The target is a DUF4351 domain-containing protein from Nocardia asteroids.

Target sequence: MSEPEALVTTADRLRAEGELRGRAEGEARGEVRGVVKTLLNQLRLKFGVVPEDVVETVRVADPDDLNRWAGQILTADTIEETLR

Starting minibinder, 75 residues: SELLFRDPDADISVYLNEDIPDHPGVDVHYRDRRGKRSIATLTKQNVAEHSGLVAELGRKSPRAREVILRTLAAL

All structures and binding effects described here are predicted by computer, and none has been measured.

Problem: The first round makes the replacement I20->M in a binder loop, where isoleucine rests against the target's helical residues N41 and L45. Would this be a step backward for the binder?

Solution: No, the prediction is more like standing still. Methionine meets the same residues, apparently making an equivalent hydrophobic contact. The starting design remains the template, the best design so far, on which each round builds.

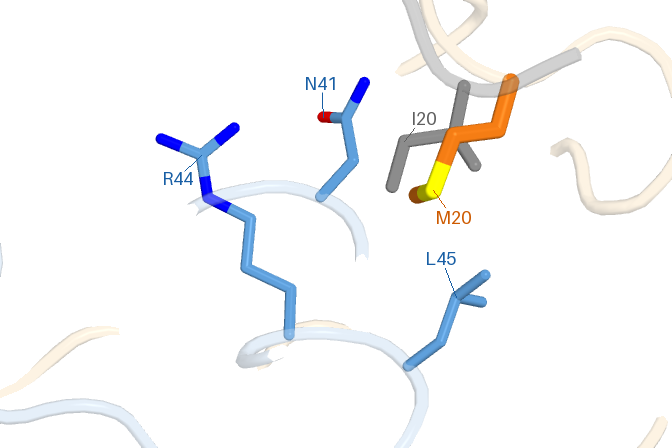
I20->M beside target N41, R44 and L45, with the old side chain in gray, the new one in orange and target residues in blue. Throughout, dashed lines are the polar contacts of just the one model drawn; the text goes by what most predictions agree on, which may be fewer bonds.

Problem: In the binder's fourth strand, I39 forms a backbone hydrogen bond with target V50 and leans on E52, while A40 grazes target G48 and V49. Is the I39->E + A40->M variant going to bind the target worse?

Solution: Yes, it is predicted to bind worse. E39 keeps the backbone bond, touches target V55 and forms a salt bridge with R44, while M40 covers target G48 and V49. Other polar contacts appear, but binder H23, H29 and Y30 lose theirs, which may outweigh the gains. Neither replacement can be blamed alone, and both are dropped.

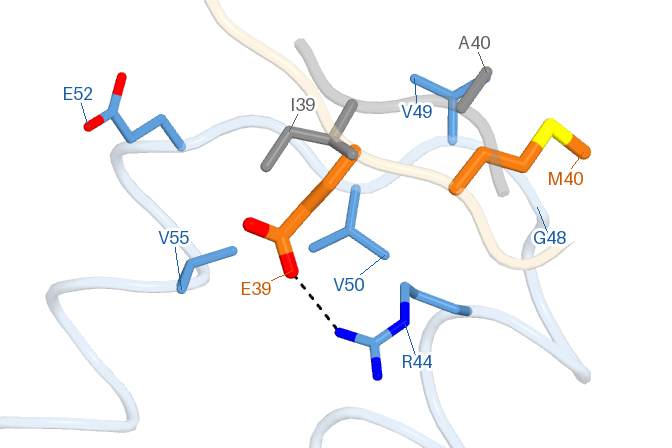
I39->E + A40->M with target R44, G48, V49, V50, E52 and V55.

Problem: Binder S38, on the same strand, only brushes the target stretch from V49 to E52. Does the S38->M variant gain or lose affinity?

Solution: It gains predicted affinity. Methionine lies against target V49 and P51, and binder D27 picks up a salt bridge with target R44. Valine and proline offer a nonpolar surface, which a long, greasy side chain probably covers better than a small, polar serine. M38 joins the template.

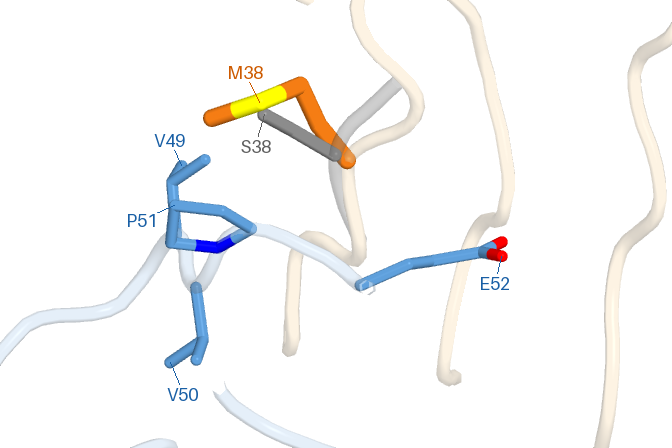
S38->M with target V49, V50, P51 and E52.

Problem: In the template, Y30 on the binder's third strand makes only glancing contact with target V49. Is binding preserved in the Y30->A variant?

Solution: No, predicted binding is sharply reduced, and the binder cannot be placed reliably on the target. So light a contact hardly explains the loss. The ring may instead support the binder's own fold, holding the interface strands in position. Y30 stays.

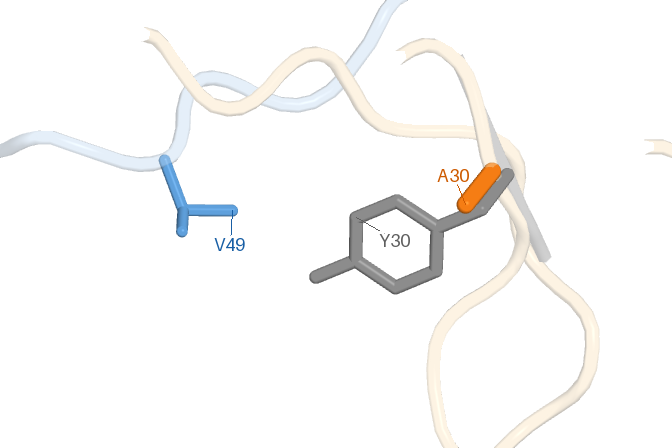
Y30->A next to target V49.

Problem: I39->Y puts an aromatic ring where the binder's isoleucine pairs with the backbone of target V50 and touches E52. Is this a gain or a loss for binding?

Solution: Seemingly neither; the prediction is a wash. Tyrosine keeps both contacts and reaches target V55. Elsewhere, hydrogen bonds form to target N41 and R44, while those to G48 and E52 disappear, among other changes. The gains and losses may simply cancel, and the template keeps I39.

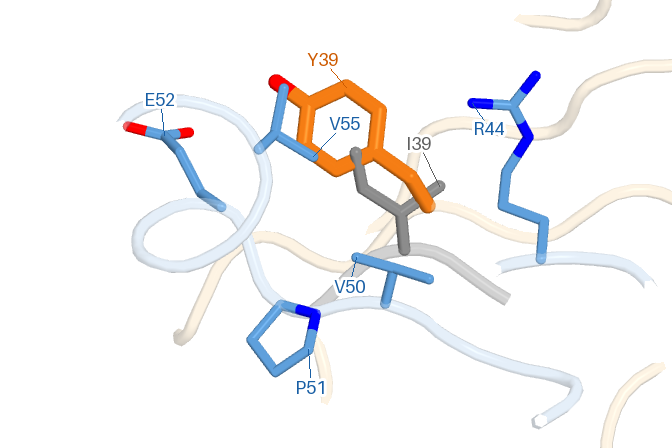
I39->Y with target R44, V50, P51, E52 and V55.

Problem: The small A40 in the binder's fourth strand scarcely reaches target G48 and V49. Would A40->I be a step backward?

Solution: Yes, computed binding worsens greatly. Isoleucine does press against target V49, but neighboring binder T41 loses its backbone hydrogen bond to target G48, and binder H23 leaves target L45. The extra bulk probably wedges the paired backbones apart, so alanine stays.

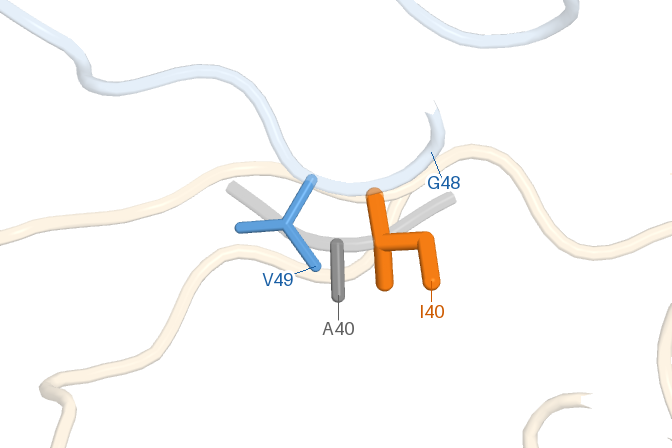
A40->I beside target G48 and V49.

Problem: Binder M38 sits against V49 and P51 of the target's strand. Is the M38->H variant going to bind worse?

Solution: Yes, worse in the model. Histidine touches the same residues, so the contacts alone do not explain the drop. A rigid, polar ring plausibly suits this nonpolar patch less well than flexible methionine, which is retained.

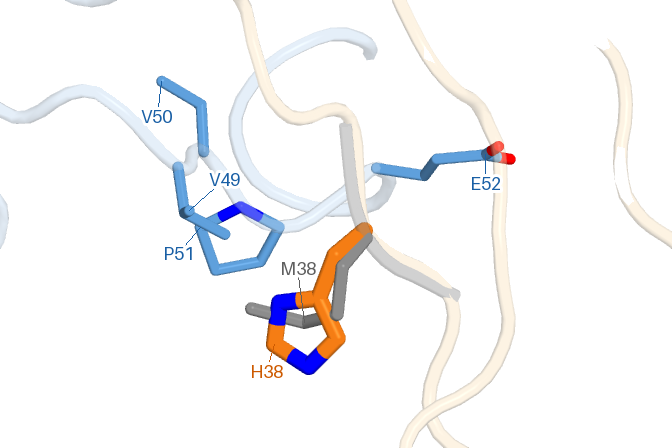
M38->H with target V49, V50, P51 and E52.

Problem: A40->V places a valine where the binder's alanine skims target G48 and V49. Does this variant gain or lose affinity?

Solution: It loses predicted affinity. Like isoleucine, valine contacts target V49 while the backbone bond between binder T41 and target G48 is lost. The smaller of these branched side chains does less harm, which fits the idea that space is tight here. The template keeps A40.

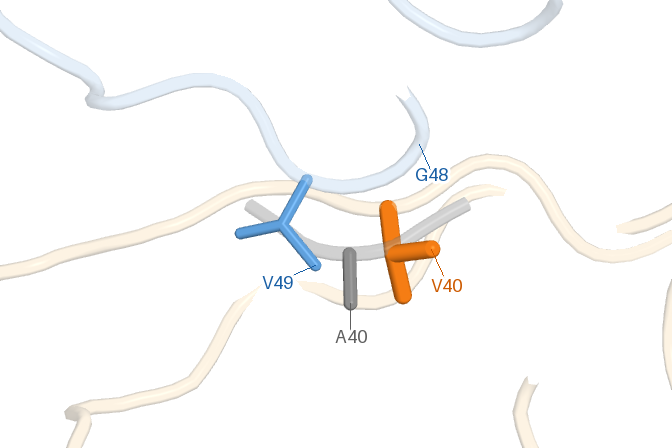
A40->V beside target G48 and V49.

Problem: M38->E brings a negative charge to the binder position that covers target V49 and P51. Is binding preserved?

Solution: No, it is predicted to be reduced. Glutamate still touches both residues, but the salt bridges from binder D27 to target R44 and from binder K36 to target D53 vanish. A carboxylate is likely costly to bury on a nonpolar patch, and the target's nearby E52 and D53 may repel it. M38 stays.

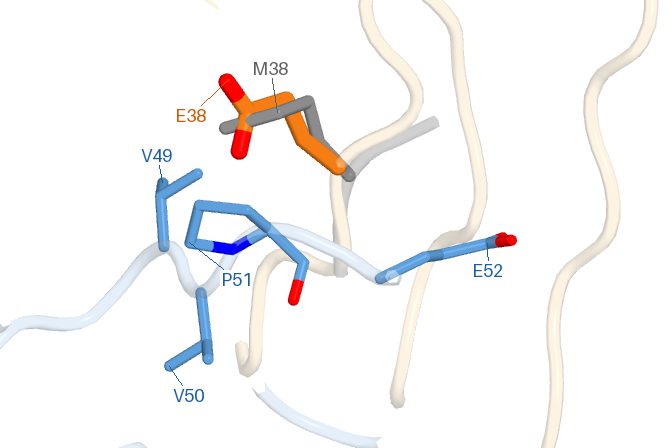
M38->E with target V49, V50, P51 and E52.

Problem: Y30->N puts a short, polar side chain on the binder's third strand, where tyrosine just grazes target V49. Is this a gain or a loss for binding?

Solution: Seemingly a heavy loss, with no trustworthy bound arrangement in the prediction. Asparagine can form hydrogen bonds, yet it fares much like alanine. That suggests tyrosine's large ring matters more than its polarity. The template is unchanged.

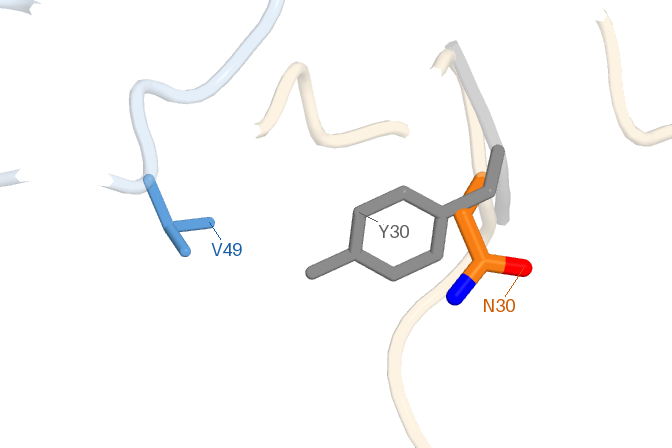
Y30->N next to target V49.

Problem: K36, in the binder's fourth strand, lies along target P51 and forms a salt bridge with D53. Would K36->E be a step backward?

Solution: Yes, predicted binding worsens severely, and no convincing complex emerges. Reversing the charge probably turns attraction to target D53 into repulsion, with the target's acidic E52 also close by. Lysine stays.

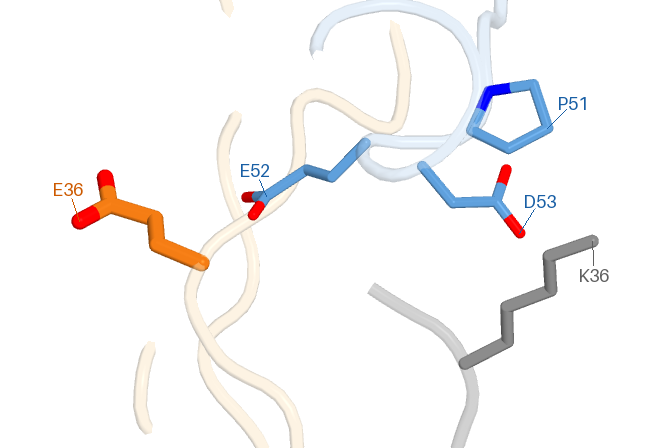
K36->E, with the variant laid onto the earlier design's pose, near target P51, E52 and D53.

Problem: Binder Y30 lightly touches target V49, while I39 bonds to the backbone of target V50 and rests on E52. Is the Y30->I + I39->F variant going to bind worse?

Solution: Yes, far worse by prediction. F39 keeps the old contacts and adds target V55, but I30 has no consistent contact with the target. Among other shifts, binder H23 and H29 lose their contacts and T41 loses its backbone bond. Since position 39 tolerates tyrosine, the missing ring at 30 is the likelier cause, though this round cannot separate the two. Neither replacement is kept.

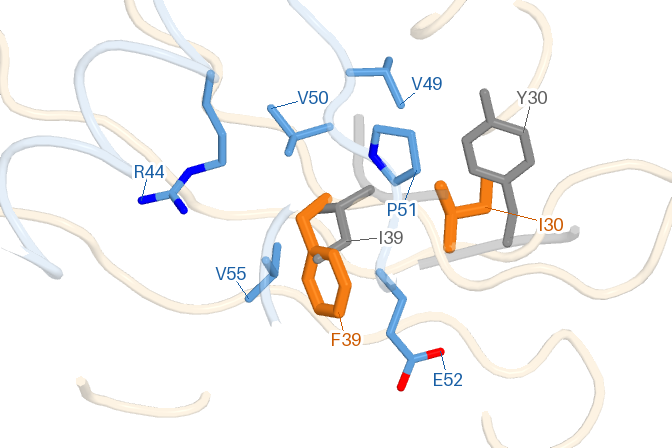
Y30->I + I39->F with target R44, V49, V50, P51, E52 and V55.

Problem: H29, on the binder's third strand, makes a hydrogen bond to target E52. Does the H29->F variant gain or lose affinity?

Solution: It gains affinity in the model. Phenylalanine rests against target E52, perhaps using the carbon portion of that side chain as a packing surface. An exposed hydrogen bond competes with water, so giving it up may cost little. Still, binder D19 and D27 lose salt bridges to target K37 and R44, respectively, so the contacts explain the gain only in part. F29 joins the template.

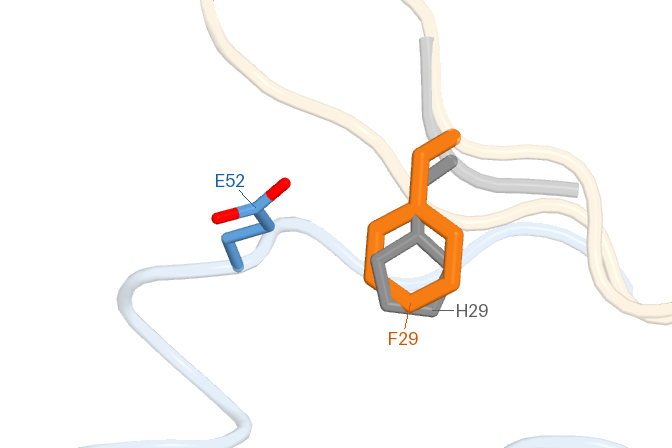
H29->F beside target E52.

Problem: T41, in the binder's fourth strand, touches target R44 and shares a backbone hydrogen bond with G48. Is binding preserved in the T41->W variant?

Solution: Yes, predicted binding is essentially preserved. Tryptophan retains both contacts and extends to target L45, while binder D19 touches target K37 again and binder D27 recovers its salt bridge. There seems to be room for a large side chain here, but little reward for it. The template keeps T41.

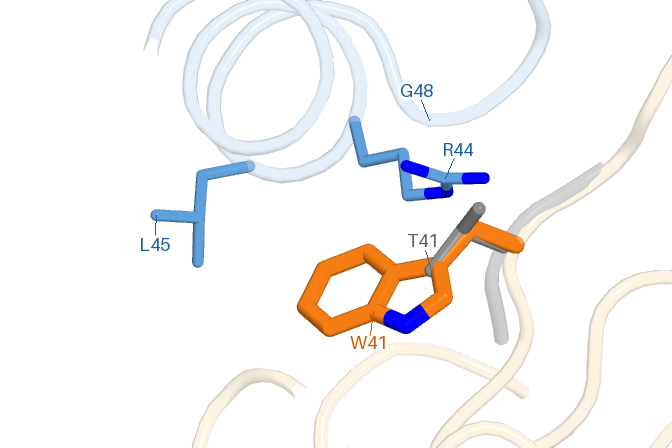
T41->W with target R44, L45 and G48.

Problem: On the binder's third strand, D27 now hardly meets target R44, and Y30 only skims target V49. Is D27->I + Y30->F a gain or a loss for binding?

Solution: Seemingly a gain, according to the prediction. I27 settles against target R44 and F30 against target V49. R44 also acquires a hydrogen bond from binder N17, a salt bridge from D19 and packing from I20, although binder F29 loses touch with target E52. Arginine has a nonpolar stem and a charged tip, and this arrangement plausibly satisfies both, while phenylalanine preserves the ring at 30. The credit cannot be divided, and both replacements enter the template.

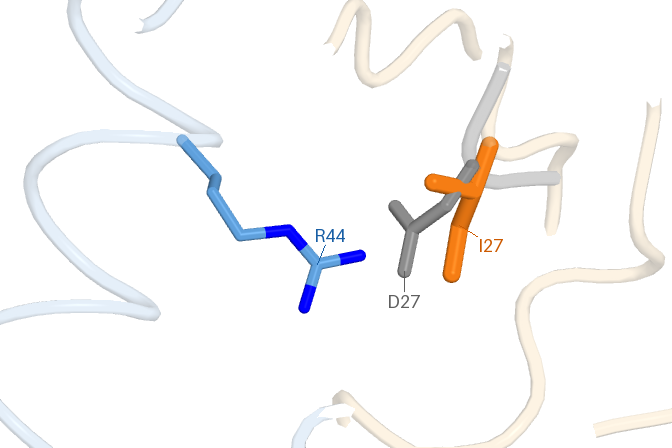
D27->I beside target R44.

Problem: M38->Q substitutes an uncharged amide of similar length for the binder methionine lying on target V49 and P51. Would this be a step backward?

Solution: Yes, modelled binding worsens a great deal. Glutamine still meets both residues, but the binder shifts on the target, and its N17, D19 and I20 all lose their hold on target R44. Matching methionine's length is apparently not enough. As with histidine and glutamate, polarity is the likely trouble, and M38 stays.

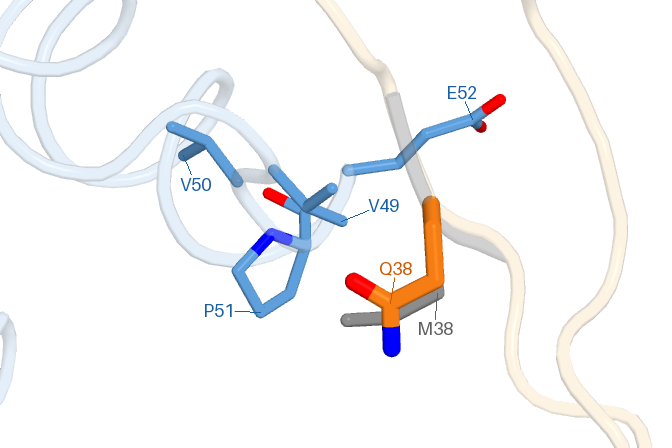
M38->Q with target V49, V50, P51 and E52.

The best design overall carries D27->I + H29->F + Y30->F + S38->M. It is predicted to bind far better than the starting design, and its interface is modelled with confidence.

Final sequence: SELLFRDPDADISVYLNEDIPDHPGVIVFFRDRRGKRMIATLTKQNVAEHSGLVAELGRKSPRAREVILRTLAAL

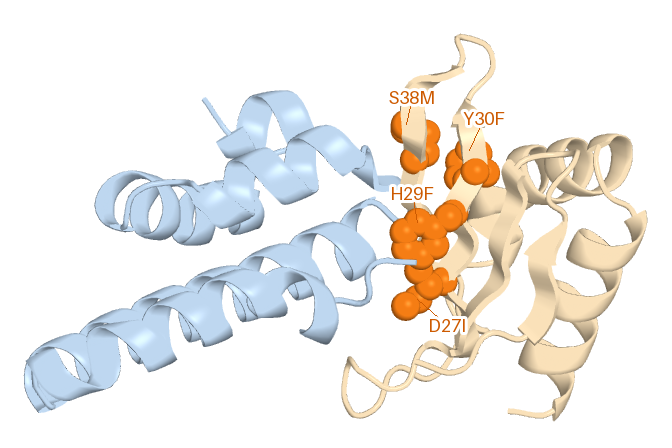
The whole final complex, with the target in pale blue, the binder in pale orange and the side chains that differ from the start as orange spheres.

So what does this target want from a binder? The predictions favor a strand that pairs with the backbone of target E52, V50 and G48, here through binder R37, I39 and T41. Along that strand, they favor a positive charge at 36 facing target D53, a flexible hydrophobic side chain at 38 over target V49 and P51, and a small residue at 40.

On the binder's neighboring strand, they favor phenylalanine at 29 and an aromatic ring at 30. Against the target's helix, the preferred design surrounds R44 with nonpolar binder residues I20 and I27 and polar partners N17 and D19, while binder I20 and H23 cover target L45.

The predictions argue against a negative charge at binder position 36, polar side chains at 38, branched bulk at 40 and removal of the ring at 30. Methionine at 20, tyrosine at 39 and tryptophan at 41 are tolerated but bring no expected gain. Extra contact alone is a poor guide here, so check that a new side chain suits the surface it covers and leaves the backbone pairing intact.